The target is a thiol-disulfide oxidoreductase from Bacillales.

Target sequence: MKIRNPMPPLEGEEVILNEHKFERQIEGRLVLIYFWSISCKQCEGSLVKLNELKQIFRSKLNILTVHMPRAEKDKAMDPIKDKIENLAIPFPVFVDSELKISDAFQNQIVPAFYLFDQEGLLRFYKVGLMSTKQLEQKISRII

Starting minibinder sequence: QEQVFFLRAKSKAEALELIEQILAAYNDGKSSYPEIGPPDDPGNWEISEPIEIKLNDSGYYVAELRIRKQ

In silico complex, binder last:
């Protein structure tokens, strides 16, 4: 993806875990997309810490997560559901088992972060771990 | 400081290219690879563990890349 590209559609009939946490009103809000995998232990730290970021920005920020499998075994639903429950993850999880979302973003790496502005245009992206402070700084420059 | 990347690619050559682009982005603060954003603290990152590129049972080449800032 390139800076100022529109957010790809979160298309398909992929399973959305925690769908009741999905805030569908996105007009006038920033959207943070976080890519992770059950096979990525380091991704768990960021997944938990994103709630701190949501508490800072509240209704100004919408956080969506995408589970990108790296192997067939990563597609098993029960381990993903157990992880979400055990970590008390408060965000929707798009289960991208067919890699449609990942391919639309051209994402091959986890962890990865994509930040879209209020007009739905890409303002920032990074592969690798980011602290809550780093993410807060990037968001604050756009709001 | 340590960074860990879990990647998938369609070929071993593509996996190697992704690894090189991650290192270039983290050390030079610049990348021609559009999927890799700039790091906050570029320079002096090096591979901290041997890299093994494996073909998985889904037909993808996967690798774990670990880098540490010196």
């Amino acid at each position: 993806m390139k800076i100022r590209n529109p957010m790809p559609p979160l298309e398909g009939e992929e399973v959305i875990l925690n769908e009741h946490k999905f805030e569908r009103q996105i007009e006038g809000r920033l959207v943070l997309i976080y890519f992770w995998s059950i096979s990525c232990k380091q991704c768990e730290g960021s997944l938990v810490k994103l709630n701190e970021l949501k508490q800072i920005f509240r209704s100004k920020l919408n956080i969506l997560t995408v589970h990108m499998p790296r192997a067939e075994k990563d597609k098993a639903m029960d381990p993903i559901k157990d992880k979400i429950e055990n970590l008390a993850i408060p965000f929707p999880v798009f289960v991208d088992s067919e890699l449609k979302i990942s391919d639309a973003f051209q994402n091959q790496i986890v962890p990865a972060f994509y930040l879209f502005d209020q007009e739905g245009l890409l303002r920032f992206y990074k592969v690798g771990l980011m602290s809550t402070k780093q993410l807060e700084q990037k968001i604050s420059r756009i709001i | 400081q340590e960074q860990v990347f879990f990647l998938r690619a369609k070929s071993k050559a593509e996996a190697l290219e992704l690894i090189e682009q991650i290192l270039a982005a983290y050390n030079d603060g610049k990348s021609s690879y559009p999927e890799i954003g700039p790091p906050d603290d570029p320079g002096n990152w090096e591979i901290s563990e041997p890299i093994e590129i494996k073909l998985n049972d889904s037909g993808y080449y996967v690798a774990e890349l670990r880098i540490r800032k010196q």

All structures here are predicted, and every binding outcome is computed from them rather than measured.

## Candidate 1: positions 3 and 35

The binder gets methionine in place of Gln3 and tyrosine in place of Glu35. Gln3 lies against target Gly128 and Leu129, hydrogen-bonding to the latter's backbone, while Glu35 only grazes the target. These mutations, placed in the starting design, shift predicted binding unfavorably.

Tyr35 gains hydrogen bonds to the target backbone at Gln106 and Val127, but Met3 keeps only the Leu129 packing, and binder Tyr26 loses its bond to Val127. The losses may outweigh the gains, and the starting design remains the parent.

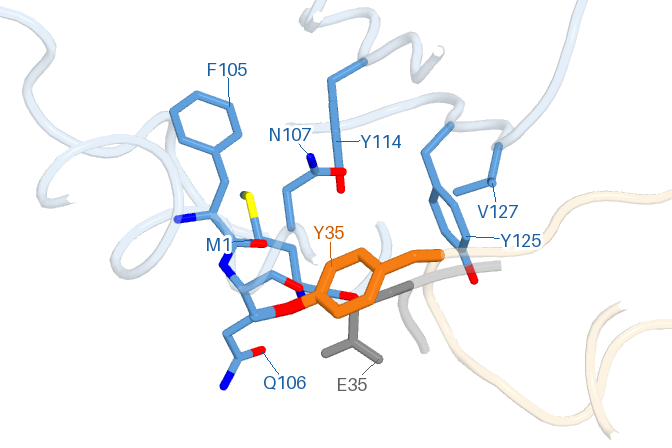
Tyrosine (orange) in place of Glu35 (gray), with target residues including Gln106 and Val127 in blue. Only one of the repeated predictions is pictured each time, with dashes for its possible hydrogen bonds; only those that persist from model to model count as bonds in the text.

## Candidate 2: positions 5 and 33

Here we have tyrosine in place of Phe5 and tryptophan in place of Tyr33. Phe5, on the first strand, rests on target Ile109, Val127 and Gly128; loop residue Tyr33 brushes target Gln108 and Tyr125. Applied to the parent, the pair strongly disfavors predicted binding.

No reliable binding arrangement emerges. Burying a hydroxyl in that nonpolar patch could be costly, but the two mutations cannot be separated.

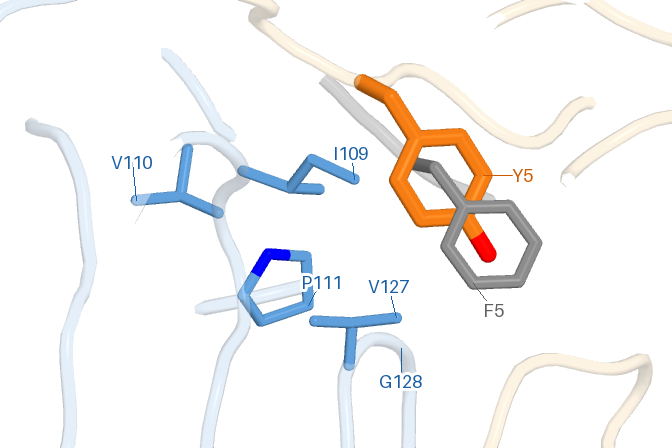
Tyrosine in place of Phe5, with target Ile109, Pro111, Val127 and Gly128.

## Candidate 3: positions 5 and 35

Tyrosine in place of Phe5, over the same patch, now comes with leucine in place of the loosely engaged Glu35. The computed verdict is strongly destabilizing for binding.

Again the binder cannot be placed with confidence. Suspicion falls on the shared tyrosine, though it is not tested alone.

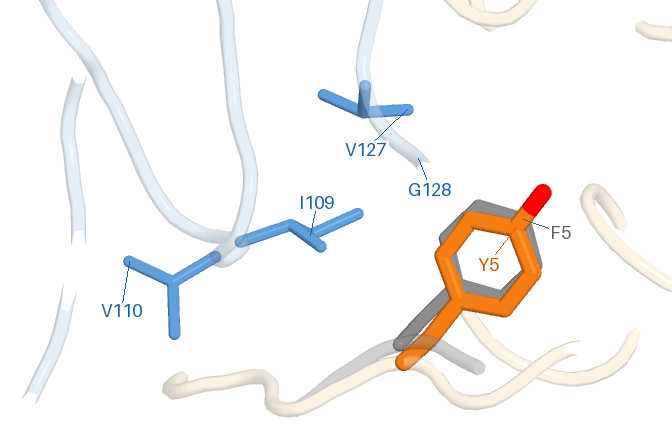
Tyrosine in place of Phe5, with target Ile109, Val110, Val127 and Gly128.

## Candidate 4: positions 35 and 57

Two loops change, with asparagine in place of Glu35 and glutamate in place of Asp57. Glu35 skims target Met1, Gln106, Tyr125 and Val127, and Asp57 just reaches target Glu72. Placed in the parent, the mutations shift modelled binding favorably, and both are carried forward.

Asn35 hydrogen-bonds to target Gln108, while Glu57 remains marginal. The shorter, neutral amide and its new bond are the likelier source of the gain.

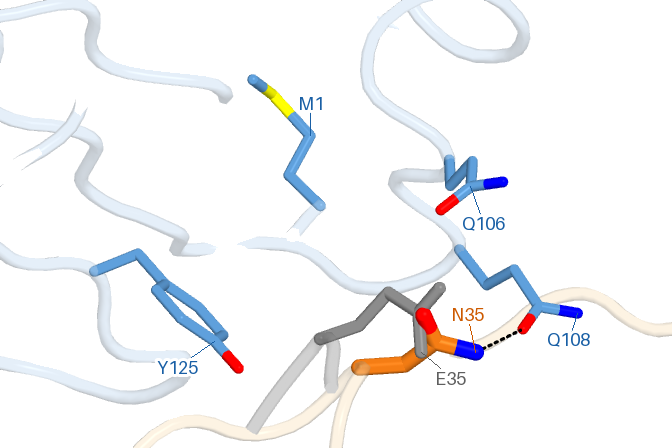
Asparagine in place of Glu35, with target Met1, Gln106, Gln108 and Tyr125.

## Candidate 5: positions 7, 8 and 58

This candidate has glutamine in place of Leu7, tyrosine in place of Arg8 and aspartate in place of Ser58. Leu7 is peripheral, Arg8 lies along target Met68, Leu99 and Gln108 and forms a salt bridge with Asp103, and Ser58 hydrogen-bonds to target Glu72. Applied to the parent, the set is predicted to disfavor binding.

Tyr8 bonds to the target backbone at Met68 and Pro69 but gives up the salt bridge. Asp58 pairs with target Lys75 yet sits near the like-charged Glu72. Poorer charge matching plausibly explains the decline.

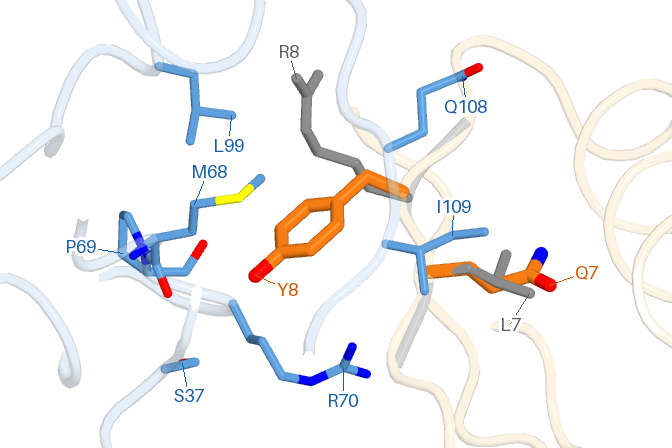
Tyrosine in place of Arg8 and glutamine in place of Leu7, with target Met68, Pro69, Arg70 and Gln108.

## Candidate 6: positions 4, 7 and 57

Next come threonine in place of Val4, glutamate in place of Leu7 and proline in place of Glu57. Val4 leans on target Gln42; the other two make only glancing contacts. The prediction is a large destabilization of binding.

Thr4 still meets Gln42, Pro57 has no lasting contact, and the binder even gains packing elsewhere, so the contacts explain little. A charge near target Ile109 or a proline-constrained loop could be responsible.

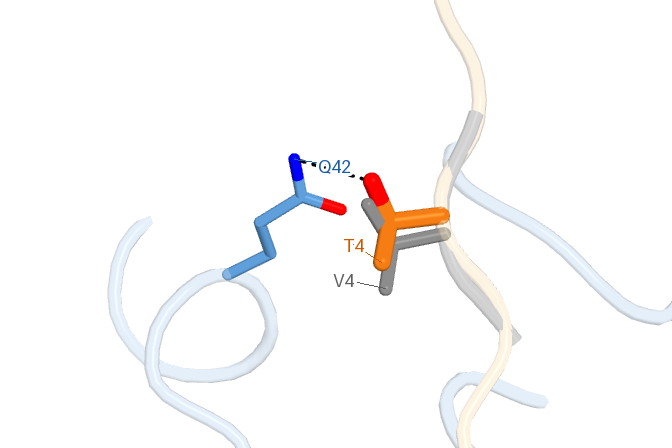
Threonine in place of Val4, with target Gln42.

## Candidate 7: position 6

The single mutation is isoleucine in place of Phe6, a first-strand residue that sits against target Cys40, Arg70 and Val110 and pairs its backbone with Val110. In the parent, it shifts predicted binding favorably and is kept.

Ile6 preserves those contacts, and binder Val62 now reaches target Arg70. A compact, beta-branched side chain suits a strand and may let the surfaces settle closer.

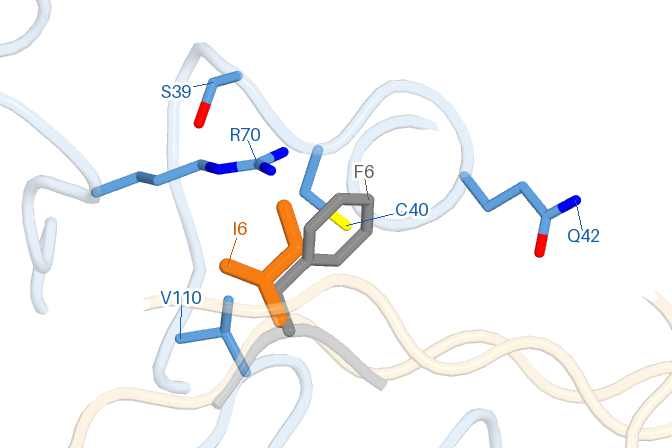
Isoleucine in place of Phe6, with target Ser39, Cys40, Arg70 and Val110.

## Candidate 8: position 54

On the third strand, glutamate goes in place of Lys54, which has no persistent target contact. Applied to the parent, it is binding-neutral in the model and is not retained.

Glu54 finds no partner either, which probably explains why reversing the charge matters so little.

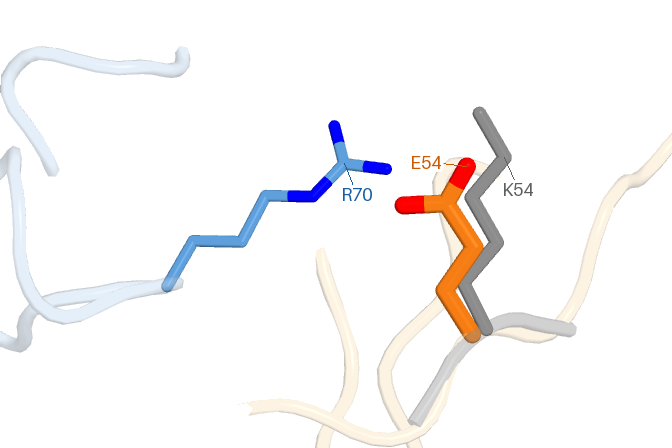
Glutamate in place of Lys54, with target Arg70.

## Candidate 9: positions 7 and 63

Glutamate in place of Leu7 is joined by isoleucine in place of Ala63. Leu7 brushes target Gln108 and Ile109, and Ala63, on the fourth strand, lies off the interface. The computed verdict is sharply destabilizing for binding.

There is no trustworthy complex to inspect. Glu7 has now featured in two large declines, although extra bulk at position 63 might also disturb the binder's fold.

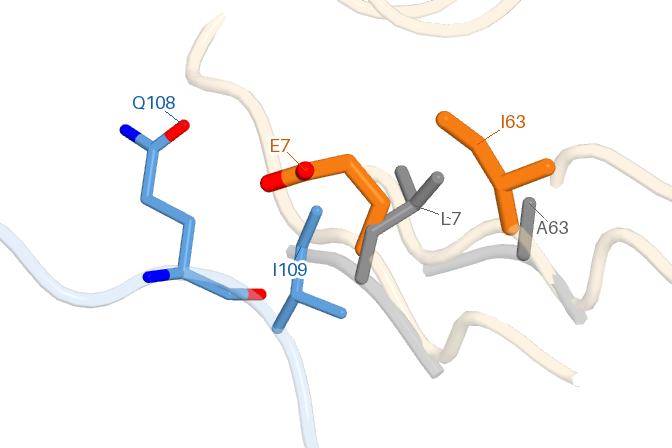
Glutamate in place of Leu7 and isoleucine in place of Ala63, with target Gln108 and Ile109.

## Candidate 10: positions 3 and 5

The first strand takes methionine in place of Gln3 and tryptophan in place of Phe5. Together the old residues cover target Ile109 and Val127 through Leu129. Placed in the parent, the pair brings a large unfavorable shift in expected binding.

The model finds no convincing way to dock it. Met3 still allowed a defined complex in candidate 1, so an oversized indole at position 5 is the likelier problem.

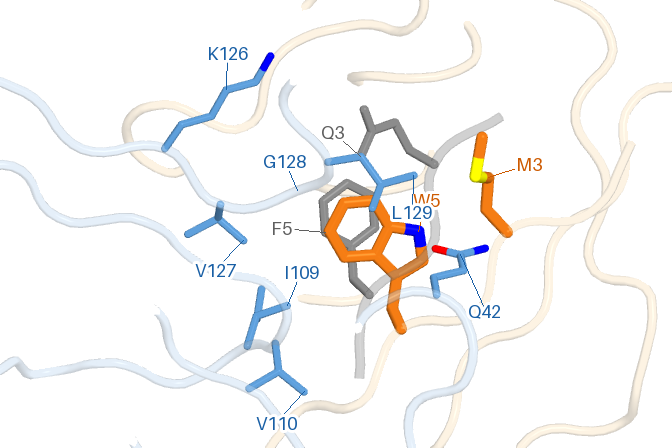
Tryptophan in place of Phe5 and methionine in place of Gln3, with target Ile109, Val127, Gly128 and Leu129.

## Candidate 11: position 5

Methionine goes in place of Phe5, the ring over target Ile109, Val127 and Gly128. Applied to the parent, it is predicted to be binding-neutral, and phenylalanine stays.

Met5 covers the same residues, suggesting that a flexible nonpolar chain can stand in for the ring. Binder Ile6 loses its packing with target Val110, and binder Glu64 its salt bridge to target Arg70, without evident net cost.

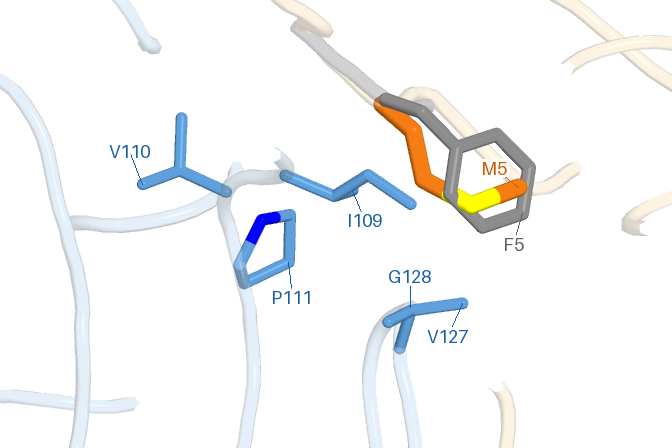
Methionine in place of Phe5, with target Ile109, Val127 and Gly128.

## Candidate 12: positions 6 and 63

Now we have tryptophan in place of Ile6, which contacts target Cys40, Arg70 and Val110, and glutamate in place of the noncontacting Ala63. The modelled verdict is heavily destabilizing for binding.

Trp6 keeps the same partners and Glu63 gains none, but binder Val62 and Glu64 both lose hold of target Arg70. The indole may crowd that arginine, though Glu63 could contribute through the fold.

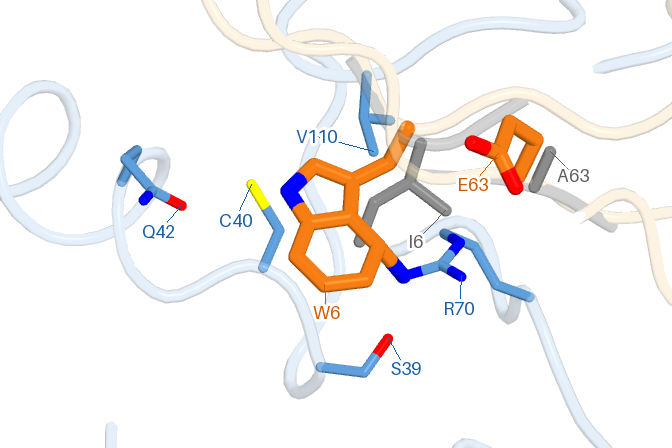
Tryptophan in place of Ile6 and glutamate in place of Ala63, with target Cys40, Arg70 and Val110.

## Candidate 13: positions 7, 26 and 57

This one carries phenylalanine in place of Leu7, glutamine in place of Tyr26 and tyrosine in place of Glu57. Leu7 grazes target Ile109, helical Tyr26 bonds to the backbone of target Val127, and Glu57 by now rests on target Glu72. In the parent, these mutations shift predicted binding very unfavorably.

Phe7 settles onto Ile109, and Tyr57 spreads over target Pro69, Ala71, Glu72 and Lys75, but Gln26 loses contact. Losing the Tyr26 bond, as in candidate 1, may cost more than the added packing returns.

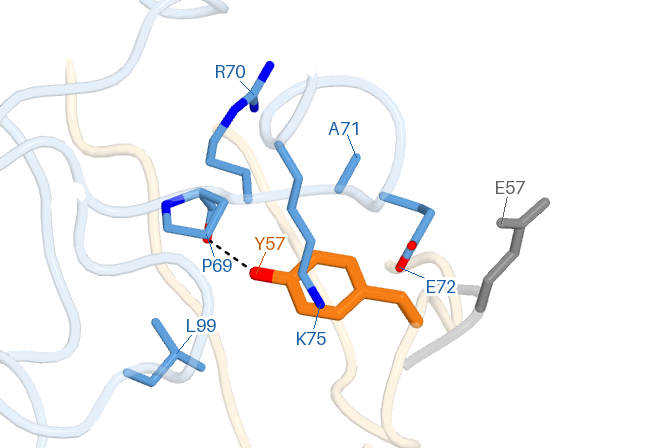
Tyrosine in place of Glu57, with target Pro69, Ala71, Glu72 and Lys75.

## Candidate 14: positions 64 and 66

The fourth strand receives proline in place of Glu64, the salt-bridge partner of target Arg70, and tyrosine in place of Arg66, which skims target Gln42. Applied to the parent, they greatly disfavor computed binding.

Pro64 loses the bridge, and Tyr66 stays peripheral. Since candidate 11 tolerates losing that bridge, I suspect the proline, which lacks a backbone NH and can distort a strand.

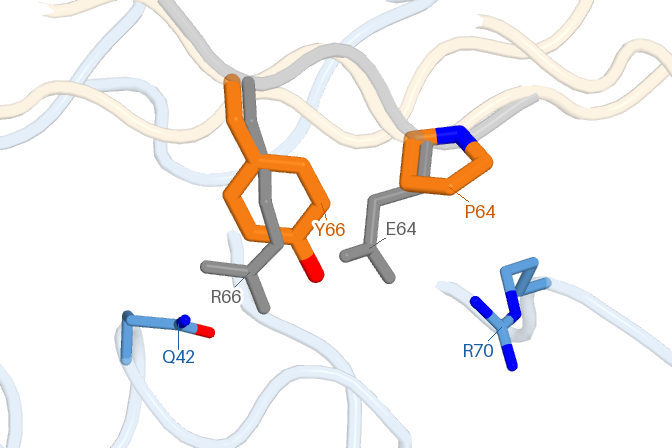
Proline in place of Glu64 and tyrosine in place of Arg66, with target Gln42 and Arg70.

## Candidate 15: positions 7, 9 and 14

The mutations are isoleucine in place of Leu7, aspartate in place of Ala9 and glycine in place of Glu14. Leu7 and Ala9 lightly touch target Gln108, and Glu14 hydrogen-bonds to it from the helix. The predicted verdict is neutral for binding, so the parent stands.

Ile7 packs against target Ile109, and Asp9 bonds to Gln108 as Gly14 lets go. It looks like an even trade.

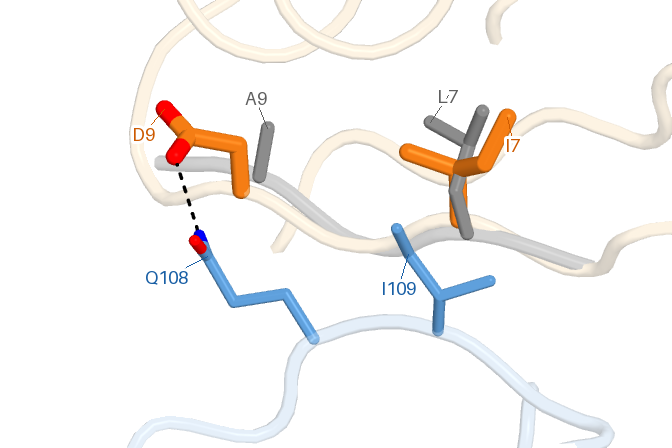
Isoleucine in place of Leu7 and aspartate in place of Ala9, with target Gln108 and Ile109.

## Candidate 16: position 6

Leucine goes in place of Ile6, changing only the branching of the side chain facing target Cys40, Arg70 and Val110. Placed in the parent, it shifts modelled binding unfavorably.

Leu6 keeps the backbone bond to Val110 but no longer packs against it, and binder Glu64 loses its bridge to Arg70. Candidate 11 absorbs the same losses, so these are an incomplete explanation; isoleucine's shape and strand preference may matter too.

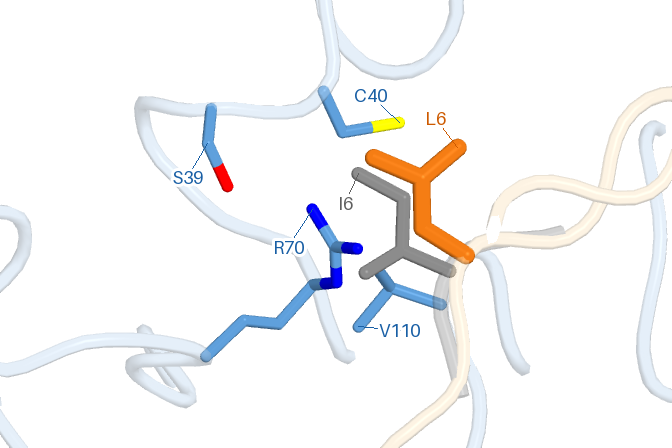
Leucine in place of Ile6, with target Ser39, Cys40, Arg70 and Val110.

## Candidate 17: positions 7, 37 and 39

This candidate has valine in place of Leu7, proline in place of Gly37 and valine in place of Pro39. The old contacts are all faint: Leu7 with target Gln108 and Ile109, Gly37 with target Tyr125 and Lys126, and Pro39 with target Lys126. Applied to the parent, the set favors predicted binding, and all three are kept.

Pro37 now lies against Tyr125 and Lys126, while both valines stay marginal and binder Arg8 and Ile36 shed some packing. The proline may add surface and stiffen the loop, though its effect is not isolated.

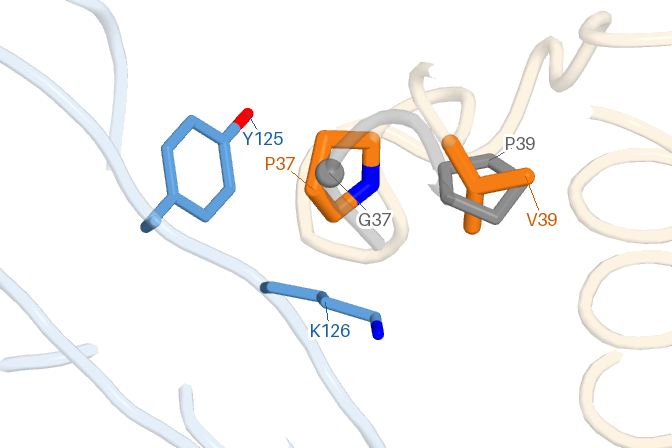
Proline in place of Gly37 and valine in place of Pro39, with target Tyr125 and Lys126.

## The resulting design

Candidate 17 is the best overall, with a confidently modelled interface and predicted binding far better than the starting design's. It has acquired Ile6, Val7, Asn35, Pro37, Val39 and Glu57.

Final sequence: QEQVFIVRAKSKAEALELIEQILAAYNDGKSSYPNIPPVDDPGNWEISEPIEIKLNESGYYVAELRIRKQ

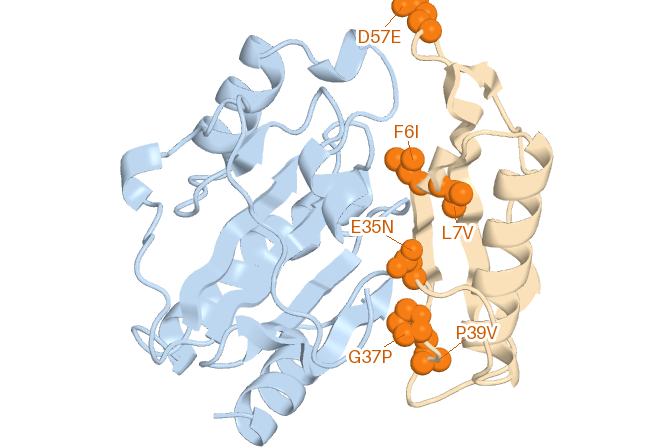
The final complex, with the target pale blue, the binder pale orange and the mutated side chains as orange spheres.

## What this target wants

The predictions favor an interface built on the binder's first strand, whose backbone at positions 6 and 8 pairs with target Val110 and Gln108. Position 5 suits phenylalanine or methionine against target Ile109 and Val127, and position 6 prefers isoleucine to phenylalanine or leucine. Arg8 supplies a positive charge for target Asp103, while Gln3 and helical Tyr26 hydrogen-bond to the target backbone at Leu129 and Val127. These three binder residues look worth keeping, although none is mutated alone.

In the binder's loop, the favored designs have a small amide at position 35 and, in the best, a proline at 37 against target Tyr125 and Lys126. Position 7 accepts aliphatic side chains.

On the evidence of combined mutations, the predictions argue against tyrosine or tryptophan at binder position 5, tryptophan at 6, glutamate at 7, larger residues at 63 and proline at 64. They tend to favor a close fit and preserved hydrogen bonds over added bulk.